# Substitutions in a minibinder against a Flavobacterium PepSY-like protein

The target is a putative beta-lactamase-inhibitor-like PepSY-like domain-containing protein from Flavobacterium.

Target sequence: MKKSVMAIMVAFTSIMMSCAQEKKVPQNVRNAFEKAHPNVKVSWDVEKDGYEAEFEINGKDASENYDFEGNKTASEIEISENELPQSVLTYLTKEYPKSKVSETAKITDIQQAVTYEVELKIDGKKQDLLFNSSGEFLKIVGVE

Starting binder sequence: NEAERRIREEISELKAQVKILRRRLRKDDVPPERAMRIFRAIIFLRREIEKLKAMLKKIRAQQ

Predicted structure:
């Protein structure tokens, strides 16, 4: 009963926040998202240089960035480990043999450059690693 | 033009890091101390992006 009431209140708050942010997002931007992702629930953030759409694809988190003209400028989509370049998997086995992969994502920018992100869990702590399109290690993102 | 390309690539990488950090705030059950560090990291990265954008604008003005 307490969980049911709390779940309803959280869902209601999220819906109201999503509607308020959507109204601040121009129609051309909202239309661009709807065309690309028909009938998908979206939550919008307004940024200094554009807008970020937050949504899900098959239960996996995704986000897309749009400029003021409604052009998509970046995306981040959760992928399966199988979609990583082999060189990434080889690097993880060699450099992080005791880690467990908890999430992987593909990030595409306005220039169509692809970056891969791998979240590792090591001794209960999470660490995000970034790789270029060829699967070469770039850096560690986020400290914990 | 090589300088322009390198600056564009660096901006792209920094933006990717911002997206990852924002996702961690949305998806993870983030304790307040970690959330504060993530917010600070995002602010720093956005500042660096703006510096690089200013540099790119100067280079493009020179052709």
């Amino acid at each position: 009963m307490k969980k049911s009431v709390m779940a309803i209140m959280v869902a209601f708050t999220s819906i109201m926040m999503s509607c308020a942010q959507e109204k601040k997002v121009p129609q051309n931007v909202r239309n661009a998202f709807e065309k690309a992702h028909p009938n998908v629930k979206v939550s919008w953030d307004v940024e200094k240089d554009g807008y970020e759409a937050e949504f899900e694809i098959n239960g996996k988190d995704a986000s897309e960035n749009y400029d003021f003209e409604g052009n998509k400028t970046a995306s981040e989509i959760e992928i399966s480990e199988n979609e990583l370049p082999q060189s990434v998997l080889t690097y993880l086995t060699k450099e992080y043999p005791k880690s467990k992969v908890s999430e992987t994502a593909k990030i595409t920018d306005i220039q169509q450059a692809v970056t891969y992100e791998v979240e590792l869990k090591i001794d209960g702590k999470k660490q995000d690693l970034l790789f270029n399109s060829s699967g070469e290690f770039l850096k560690i993102v986020g400290v914990e | 033009n090589e300088a322009e390309r390198r600056i564009r690539e660096e901006i792209s990488e920094l933006k990717a890091q911002v997206k990852i950090l924002r996702r961690r705030l949305r998806k993870d059950d983030v304790p307040p101390e970690r959330a504060m560090r993530i917010f600070r990291a995002i602010i720093f990265l956005r500042r660096e992006i703006e510096k690089l954008k200013a540099m790119l604008k100067k280079i493009r003005a020179q052709q």

Every structure and binding outcome here is a computational prediction, not a measured result.

## R to H at position 34

Problem: Each mutant is compared with the reference, the best design so far, which at first is the starting binder. What does R to H at position 34, in the binder's second helix, do?

Solution: The mutant is less likely to bind, by the model, and is dropped. Binder R34 only grazes target V143, yet with histidine the binder cannot be placed reliably. So slight a contact does not explain the loss, though arginine's positive charge may matter near this acidic site.

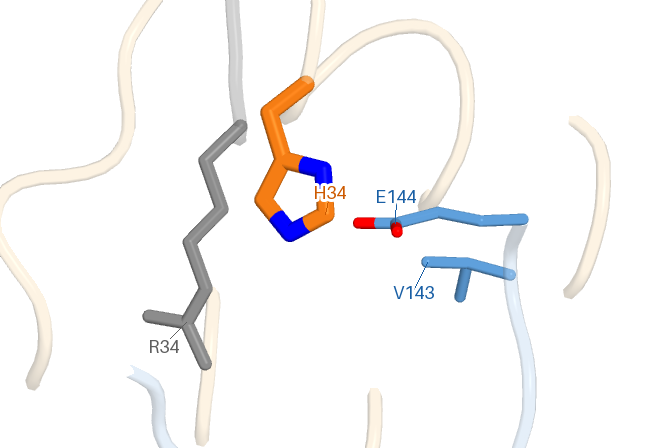
R to H at position 34, with the old side chain in gray, the new one in orange, and target V143 and E144 in blue. Throughout, dashed lines are the polar contacts of just the one model drawn; some don't hold up in repeat predictions, and the text doesn't count them.

## Q to W at position 17

Problem: How does Q to W at position 17, in the binder's first helix, fare?

Solution: It scores far below the reference, so glutamine stays. Binder Q17 rests against target K139 and V141, whereas the mutant has no dependable binding position. The bulky indole ring may not fit where the helix meets the target.

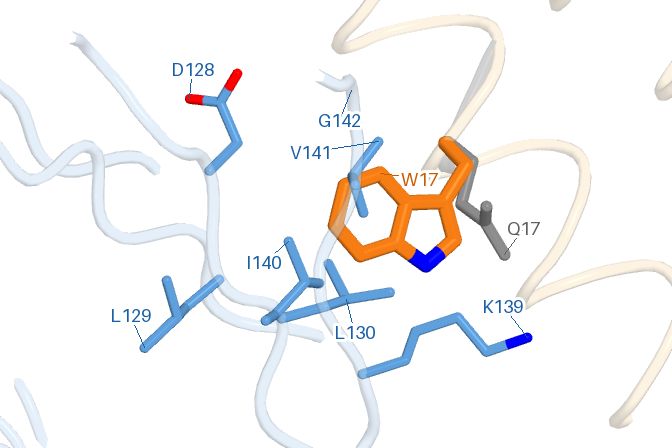
Q to W at position 17, laid onto the reference pose, near target L130, K139 and V141.

## K to Y at position 19

Problem: What follows from K to Y at position 19, also in the binder's first helix?

Solution: The modelled interaction gets weaker, and lysine is retained. Binder K19 forms a salt bridge with target E52, hydrogen bonds with S63 and N65, and lies against E76. The mutant's placement is uncertain. Tyrosine can hydrogen bond too, but it probably lacks the charge and flexibility that suit this polar patch.

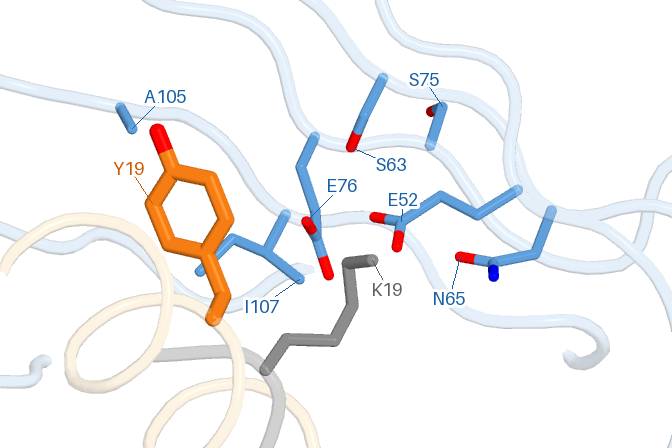
K to Y at position 19, with target E52, S63, N65 and E76.

## R to V at position 37

Problem: The binder's second helix receives R to V at position 37. What is the effect?

Solution: This mutant is predicted to bind more weakly and is set aside. Binder R37 pairs with target E144, and with valine the model settles on no clear complex. A short, uncharged side chain cannot form that salt bridge, which may account for the loss.

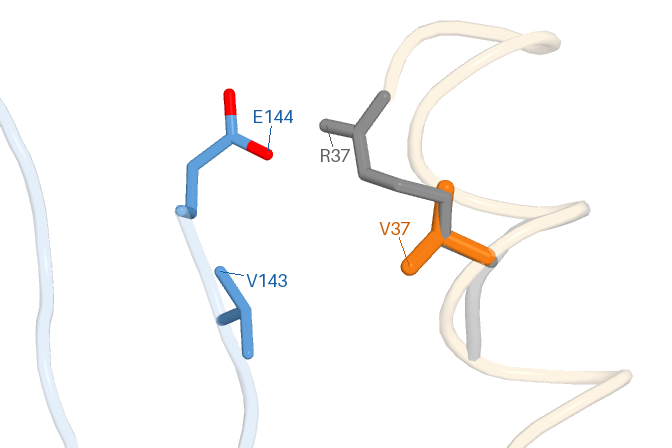
R to V at position 37, laid onto the reference pose, beside target V143 and E144.

## R to K at position 26

Problem: What happens with R to K at position 26, at the end of the binder's first helix?

Solution: The mutant scores about level with the reference, which stays as it is. Binder R26 lies against target E54 and forms a salt bridge with it. Lysine bridges to target D45, E52 and E54, but binder R22 loses its bridge to target E54, and binder K27 its bridge to target E78. The gains and losses appear to cancel.

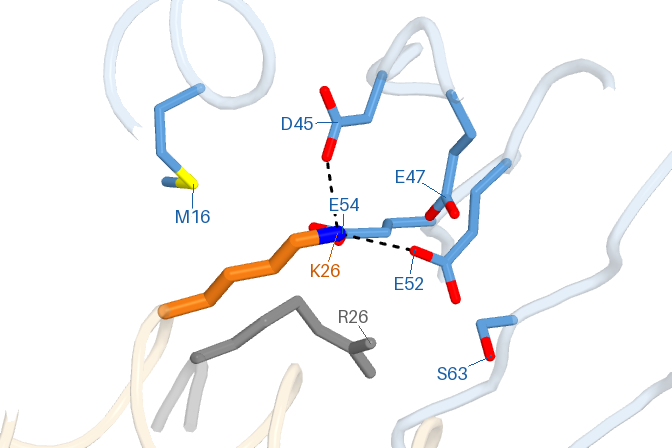
R to K at position 26, with target D45, E52 and E54.

## L to I at position 21

Problem: How does the binder respond to L to I at position 21, in its first helix?

Solution: By the model, it is far less likely to bind, so leucine remains. Binder L21 makes a hydrophobic contact with target V141, while the mutant yields no trustworthy pose. Isoleucine is the same size but branches closer to the backbone, which may spoil the fit or strain the helix.

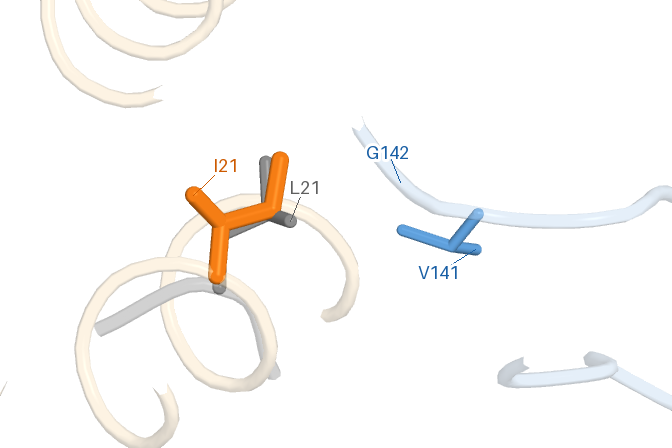
L to I at position 21, next to target V141 and G142.

## R to N at position 22

Problem: What does R to N at position 22, in the binder's first helix, bring?

Solution: Predicted binding is weaker, and the substitution is dropped. Binder R22 forms salt bridges with target D45, E47, E52 and E54, and the asparagine mutant cannot be positioned with confidence. A short, neutral amide is presumably a poor partner for this cluster of carboxylates.

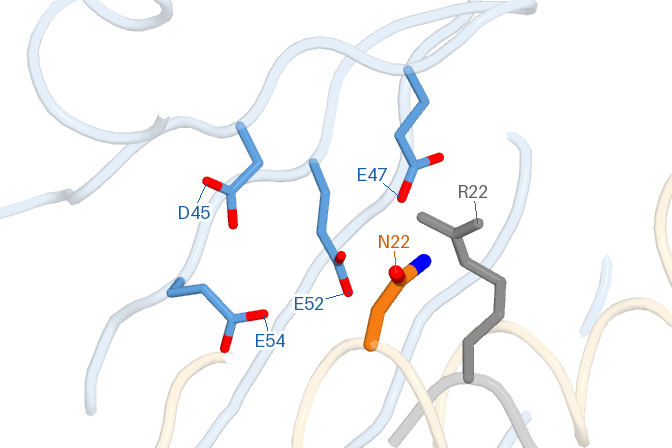
R to N at position 22, with target D45, E47, E52 and E54.

## R to N at position 24

Problem: Where does R to N at position 24, in the same binder helix, leave the design?

Solution: The modelled interaction gets much weaker, so the reference stands. Binder R24 bridges to another acidic cluster, target E103, E117, E119 and D128, and presses against E119 and D128. No reliable complex emerges with asparagine, probably because these closely spaced negative charges lose a positive partner.

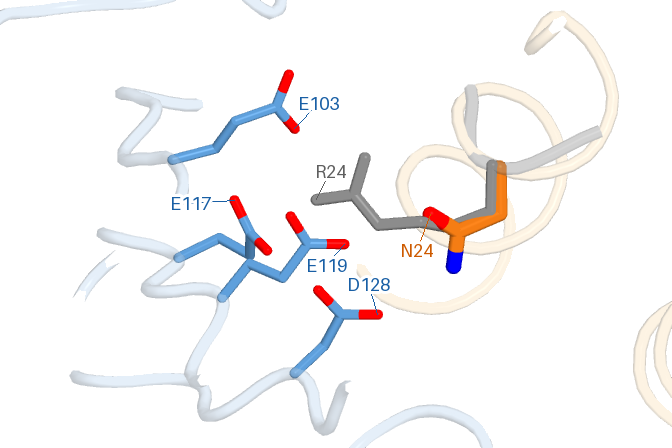
R to N at position 24, laid onto the reference pose, with target E103, E117, E119 and D128.

## F to R at position 44

Problem: What is the result of F to R at position 44, in the binder's second helix?

Solution: The mutant is predicted to bind more tightly and becomes the reference. Binder F44 has no lasting contact with the target, whereas arginine forms a salt bridge with target E144. Binder A16 also gains contact with target T115. A long, positive side chain seems to put an idle position to use at the target's acidic C-terminus.

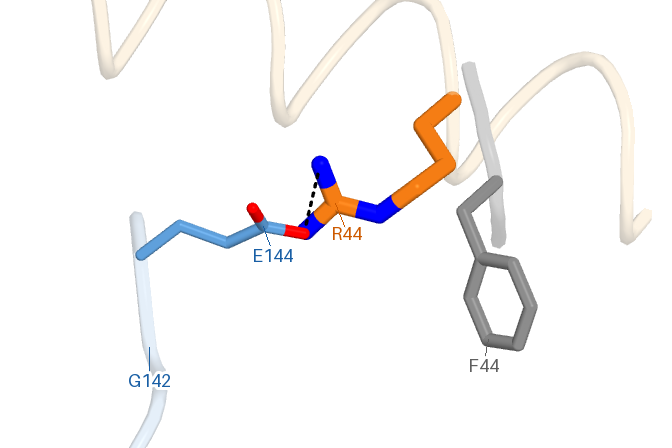
F to R at position 44, with target G142 and E144.

## R to K at position 24

Problem: With binder R44 in place, what does R to K at position 24, in the first helix, do?

Solution: It scores above the reference and is carried forward alongside R44. Lysine keeps arginine's salt bridges to target E103, E117, E119 and D128, and lies against D128. New bridges join binder K15, R23 and R34 to target D49, E117 and E119, respectively. Meanwhile binder A16 loses its packing against target I107 and T115, and binder I20 against target D128.

Together with the asparagine result, this suggests that position 24 needs a positive charge, and that the slimmer lysine lets other side chains find partners.

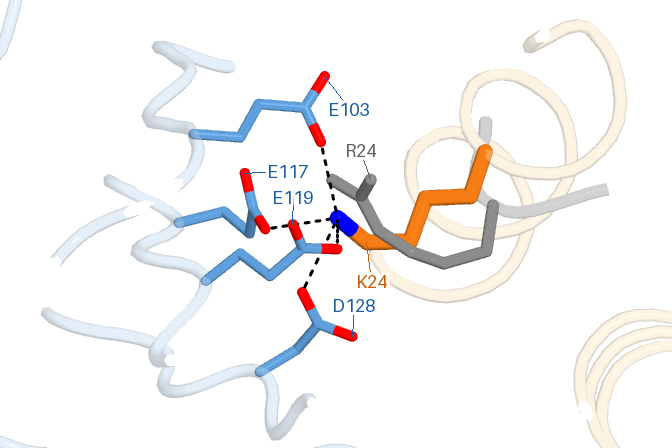
R to K at position 24, among target E103, E117, E119 and D128.

## R to F at position 26

Problem: How does R to F at position 26, at the end of the binder's first helix, compare?

Solution: The mutant is less likely to bind, by the model, and is not kept. Binder R26 touches and bridges to target E54, but phenylalanine finds no consistent partner, and the binder shifts. Binder K15, R22 and K27 lose bridges to target D49, E54 and E103, respectively, and binder D28 nears the like-charged target E119. New packing of binder A16 on target T115 and binder I20 on target L130 apparently cannot offset the poorer charge pairing.

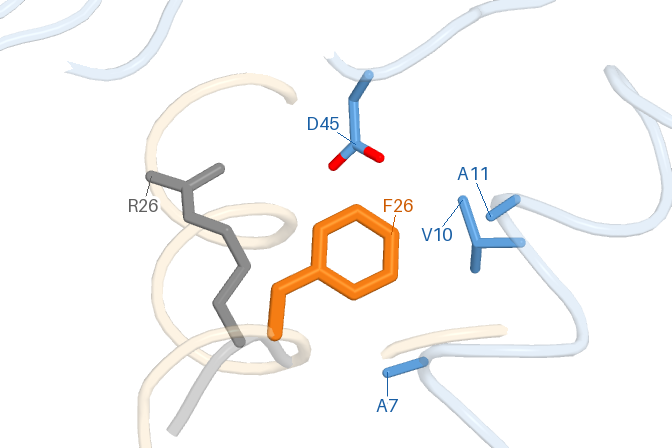
R to F at position 26, with the old binder laid onto the new pose, and target A7, V10, A11 and D45.

## E to A at position 13

Problem: What comes of E to A at position 13, in the binder's first helix?

Solution: The modelled interaction is essentially unchanged, and the reference stays. Binder E13 forms a salt bridge with target K139, while alanine makes no regular contact. That bridge seems to contribute little.

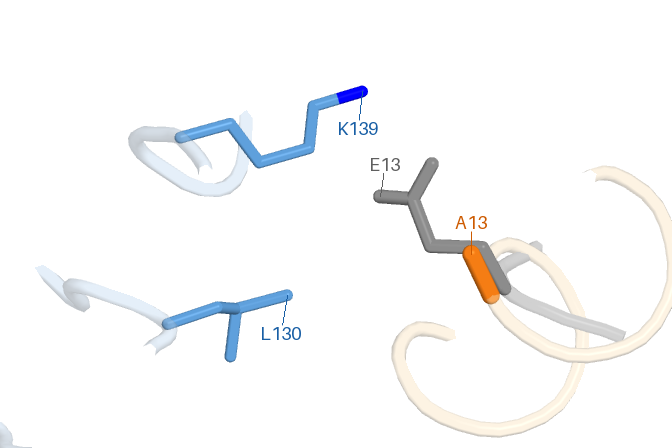
E to A at position 13, near target L130 and K139.

## R to I at position 34

Problem: The substitution is R to I at position 34, in the binder's second helix. How does it fare?

Solution: It scores far below the reference and is discarded. Binder R34 now bridges to target E119 and D128 and lies along K126. With isoleucine the model finds no convincing pose, plausibly because a hydrophobic side chain cannot pair with those acids.

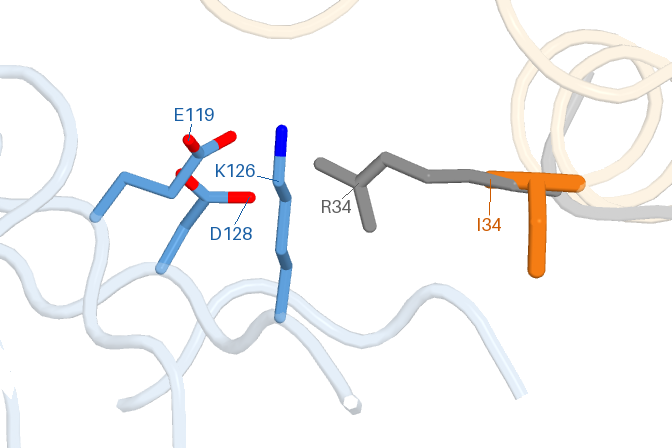
R to I at position 34, laid onto the reference pose, with target E119, K126 and D128.

## M to W at position 36

Problem: What does M to W at position 36, in the binder's second helix, do?

Solution: The mutant is about as likely to bind, by the model, so methionine stays. Binder M36 touches target M6 and A7, while tryptophan touches only M6. These N-terminal target residues lie outside the main site, which may be why the larger ring makes little difference.

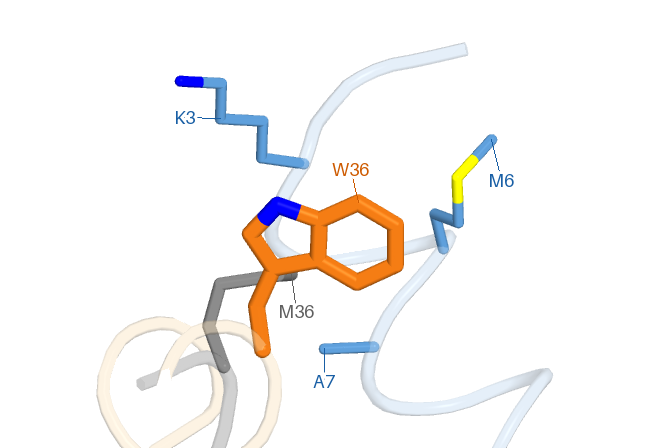
M to W at position 36, with target K3, M6 and A7.

## R to K at position 26, alongside K24 and R44

Problem: What does R to K at position 26 do in a binder that carries K24 and R44?

Solution: Predicted binding is again about the same, and arginine is retained. Lysine preserves arginine's packing and salt bridge with target E54 and adds a bridge to D45. However, binder R22 loses its bridge to target E54, and binder R34 its bridge to target E119. Either positive residue seems to serve here, unlike phenylalanine.

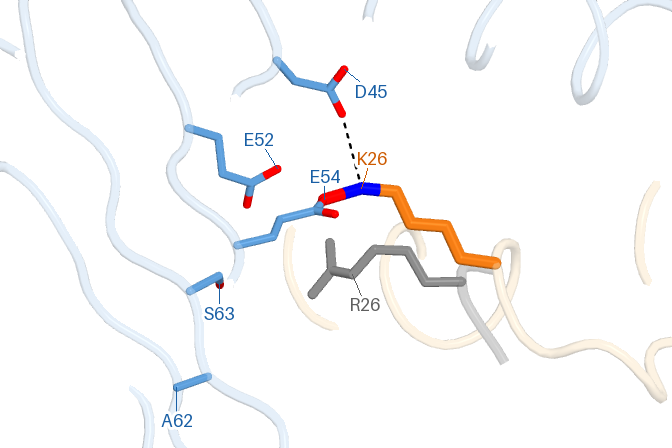
R to K at position 26, beside target D45, E52 and E54.

## K to F at position 27

Problem: What follows from K to F at position 27, in the loop between the binder's helices?

Solution: The mutant is predicted to bind much more weakly and is dropped. Binder K27 forms salt bridges with target D61, E78 and E103. Phenylalanine holds no stable contact, and the binder adopts a different pose, suggesting that the loop's charge helps fix its orientation.

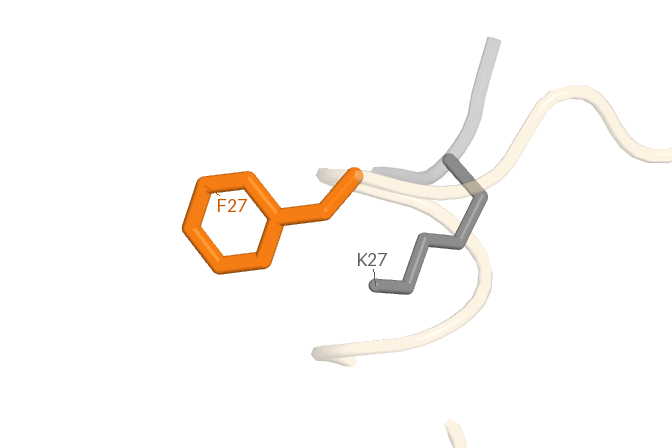
K to F at position 27, with the old binder laid onto the new pose.

## R to T at position 34

Problem: How does R to T at position 34, in the binder's second helix, compare with the reference?

Solution: The modelled interaction gets far weaker, so arginine stays. Binder R34 bridges to target E119 and D128 and touches K126, whereas the threonine mutant has no well-defined placement. Histidine, isoleucine and threonine all fall short here, which suggests a need for reach and positive charge that polarity alone cannot meet.

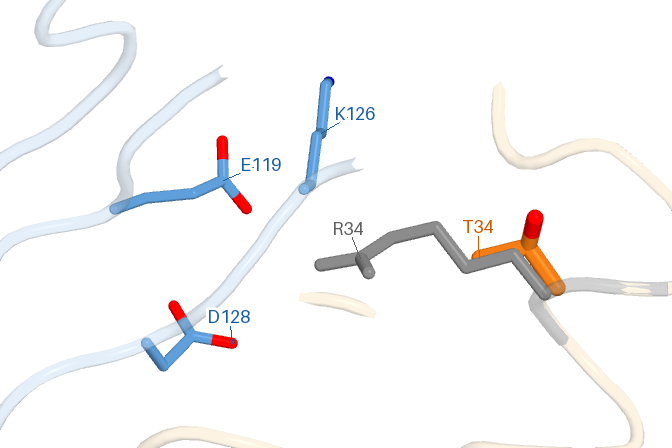
R to T at position 34, laid onto the reference pose, with target E119, K126 and D128.

## A to V at position 16

Problem: What is the effect of A to V at position 16, in the binder's first helix?

Solution: By the model, the mutant is more likely to bind, and it becomes the reference. Binder A16 only brushes target I107, while valine sits against both I107 and T115. Binder Q17 gains contact with target K139 as binder E13 loses its bridge to that residue. Valine's extra methyl groups probably fill a small gap over the target's strands.

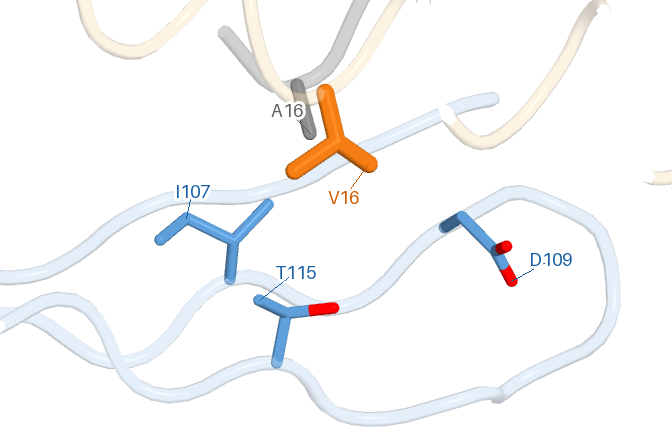
A to V at position 16, with target I107, D109 and T115.

## I to V at position 20

Problem: One turn along the same binder helix, what does I to V at position 20 do?

Solution: It scores about the same as the reference and is not adopted. Binder I20 contacts target I107 and E117, whereas valine contacts E117 and D128. Binder R23 gains packing against target E103, but binder K27 loses its bridge to target E78, and binder R34 loses its contacts with target E119 and K126. The site appears to tolerate the smaller branched side chain.

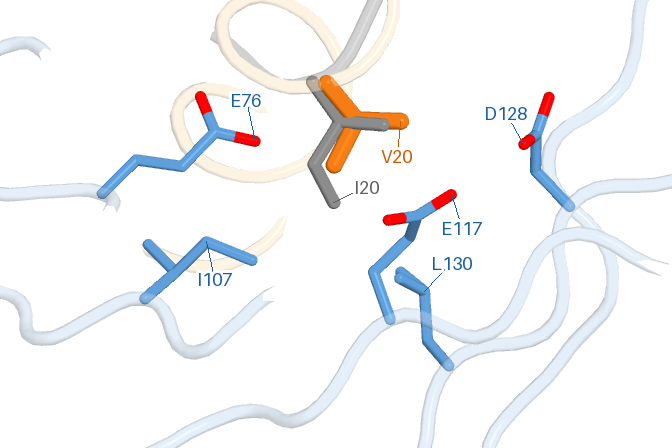
I to V at position 20, with target I107, E117 and D128.

## The final design

The best design carries A to V at position 16, R to K at position 24 and F to R at position 44. It scores far above the starting binder, and its interface is predicted with confidence.

Final binder sequence: NEAERRIREEISELKVQVKILRRKLRKDDVPPERAMRIFRAIIRLRREIEKLKAMLKKIRAQQ

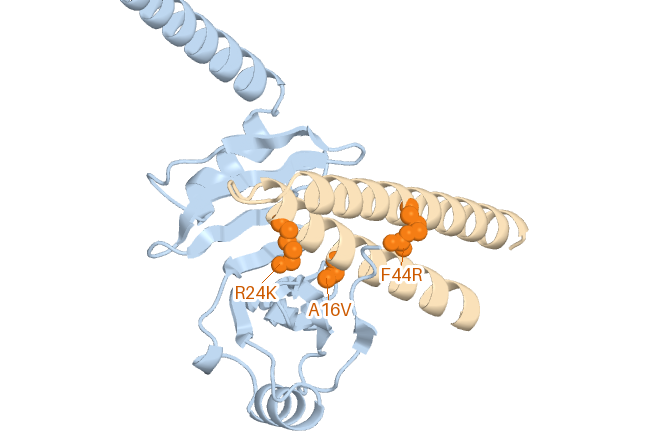
The whole final complex, with the target in pale blue, the binder in pale orange, and the side chains that differ from the start as orange spheres.

## What this target wants from a binder

The predictions favor long, positive side chains facing the target's acidic strands. Binder K19, R22 and R26 engage the patch formed by target D45, E47, E52 and E54. Binder R23, K24, K27 and R34 engage the patch around target E78, E103, E117, E119 and D128, although position 23 is not itself tested. Lysine is preferred at position 24, and either lysine or arginine serves at 26. Arginine is also favored at binder positions 37 and 44: in the final model, R37 rests against target E144 and R44 hydrogen bonds to the backbone of target G142.

The uncharged contacts appear to depend on shape. On the binder, the model favors valine at 16 against target I107 and T115, glutamine at 17 against target K139, and leucine at 21 against target V141. Position 20 accepts isoleucine or valine, and positions 13 and 36 tolerate the substitutions tried.

The predictions argue against tryptophan at binder position 17 and isoleucine at 21. Above all, they argue against replacing the interface's lysines and arginines with neutral residues, whether polar, aliphatic or aromatic, since every such substitution tried weakens the modelled interaction.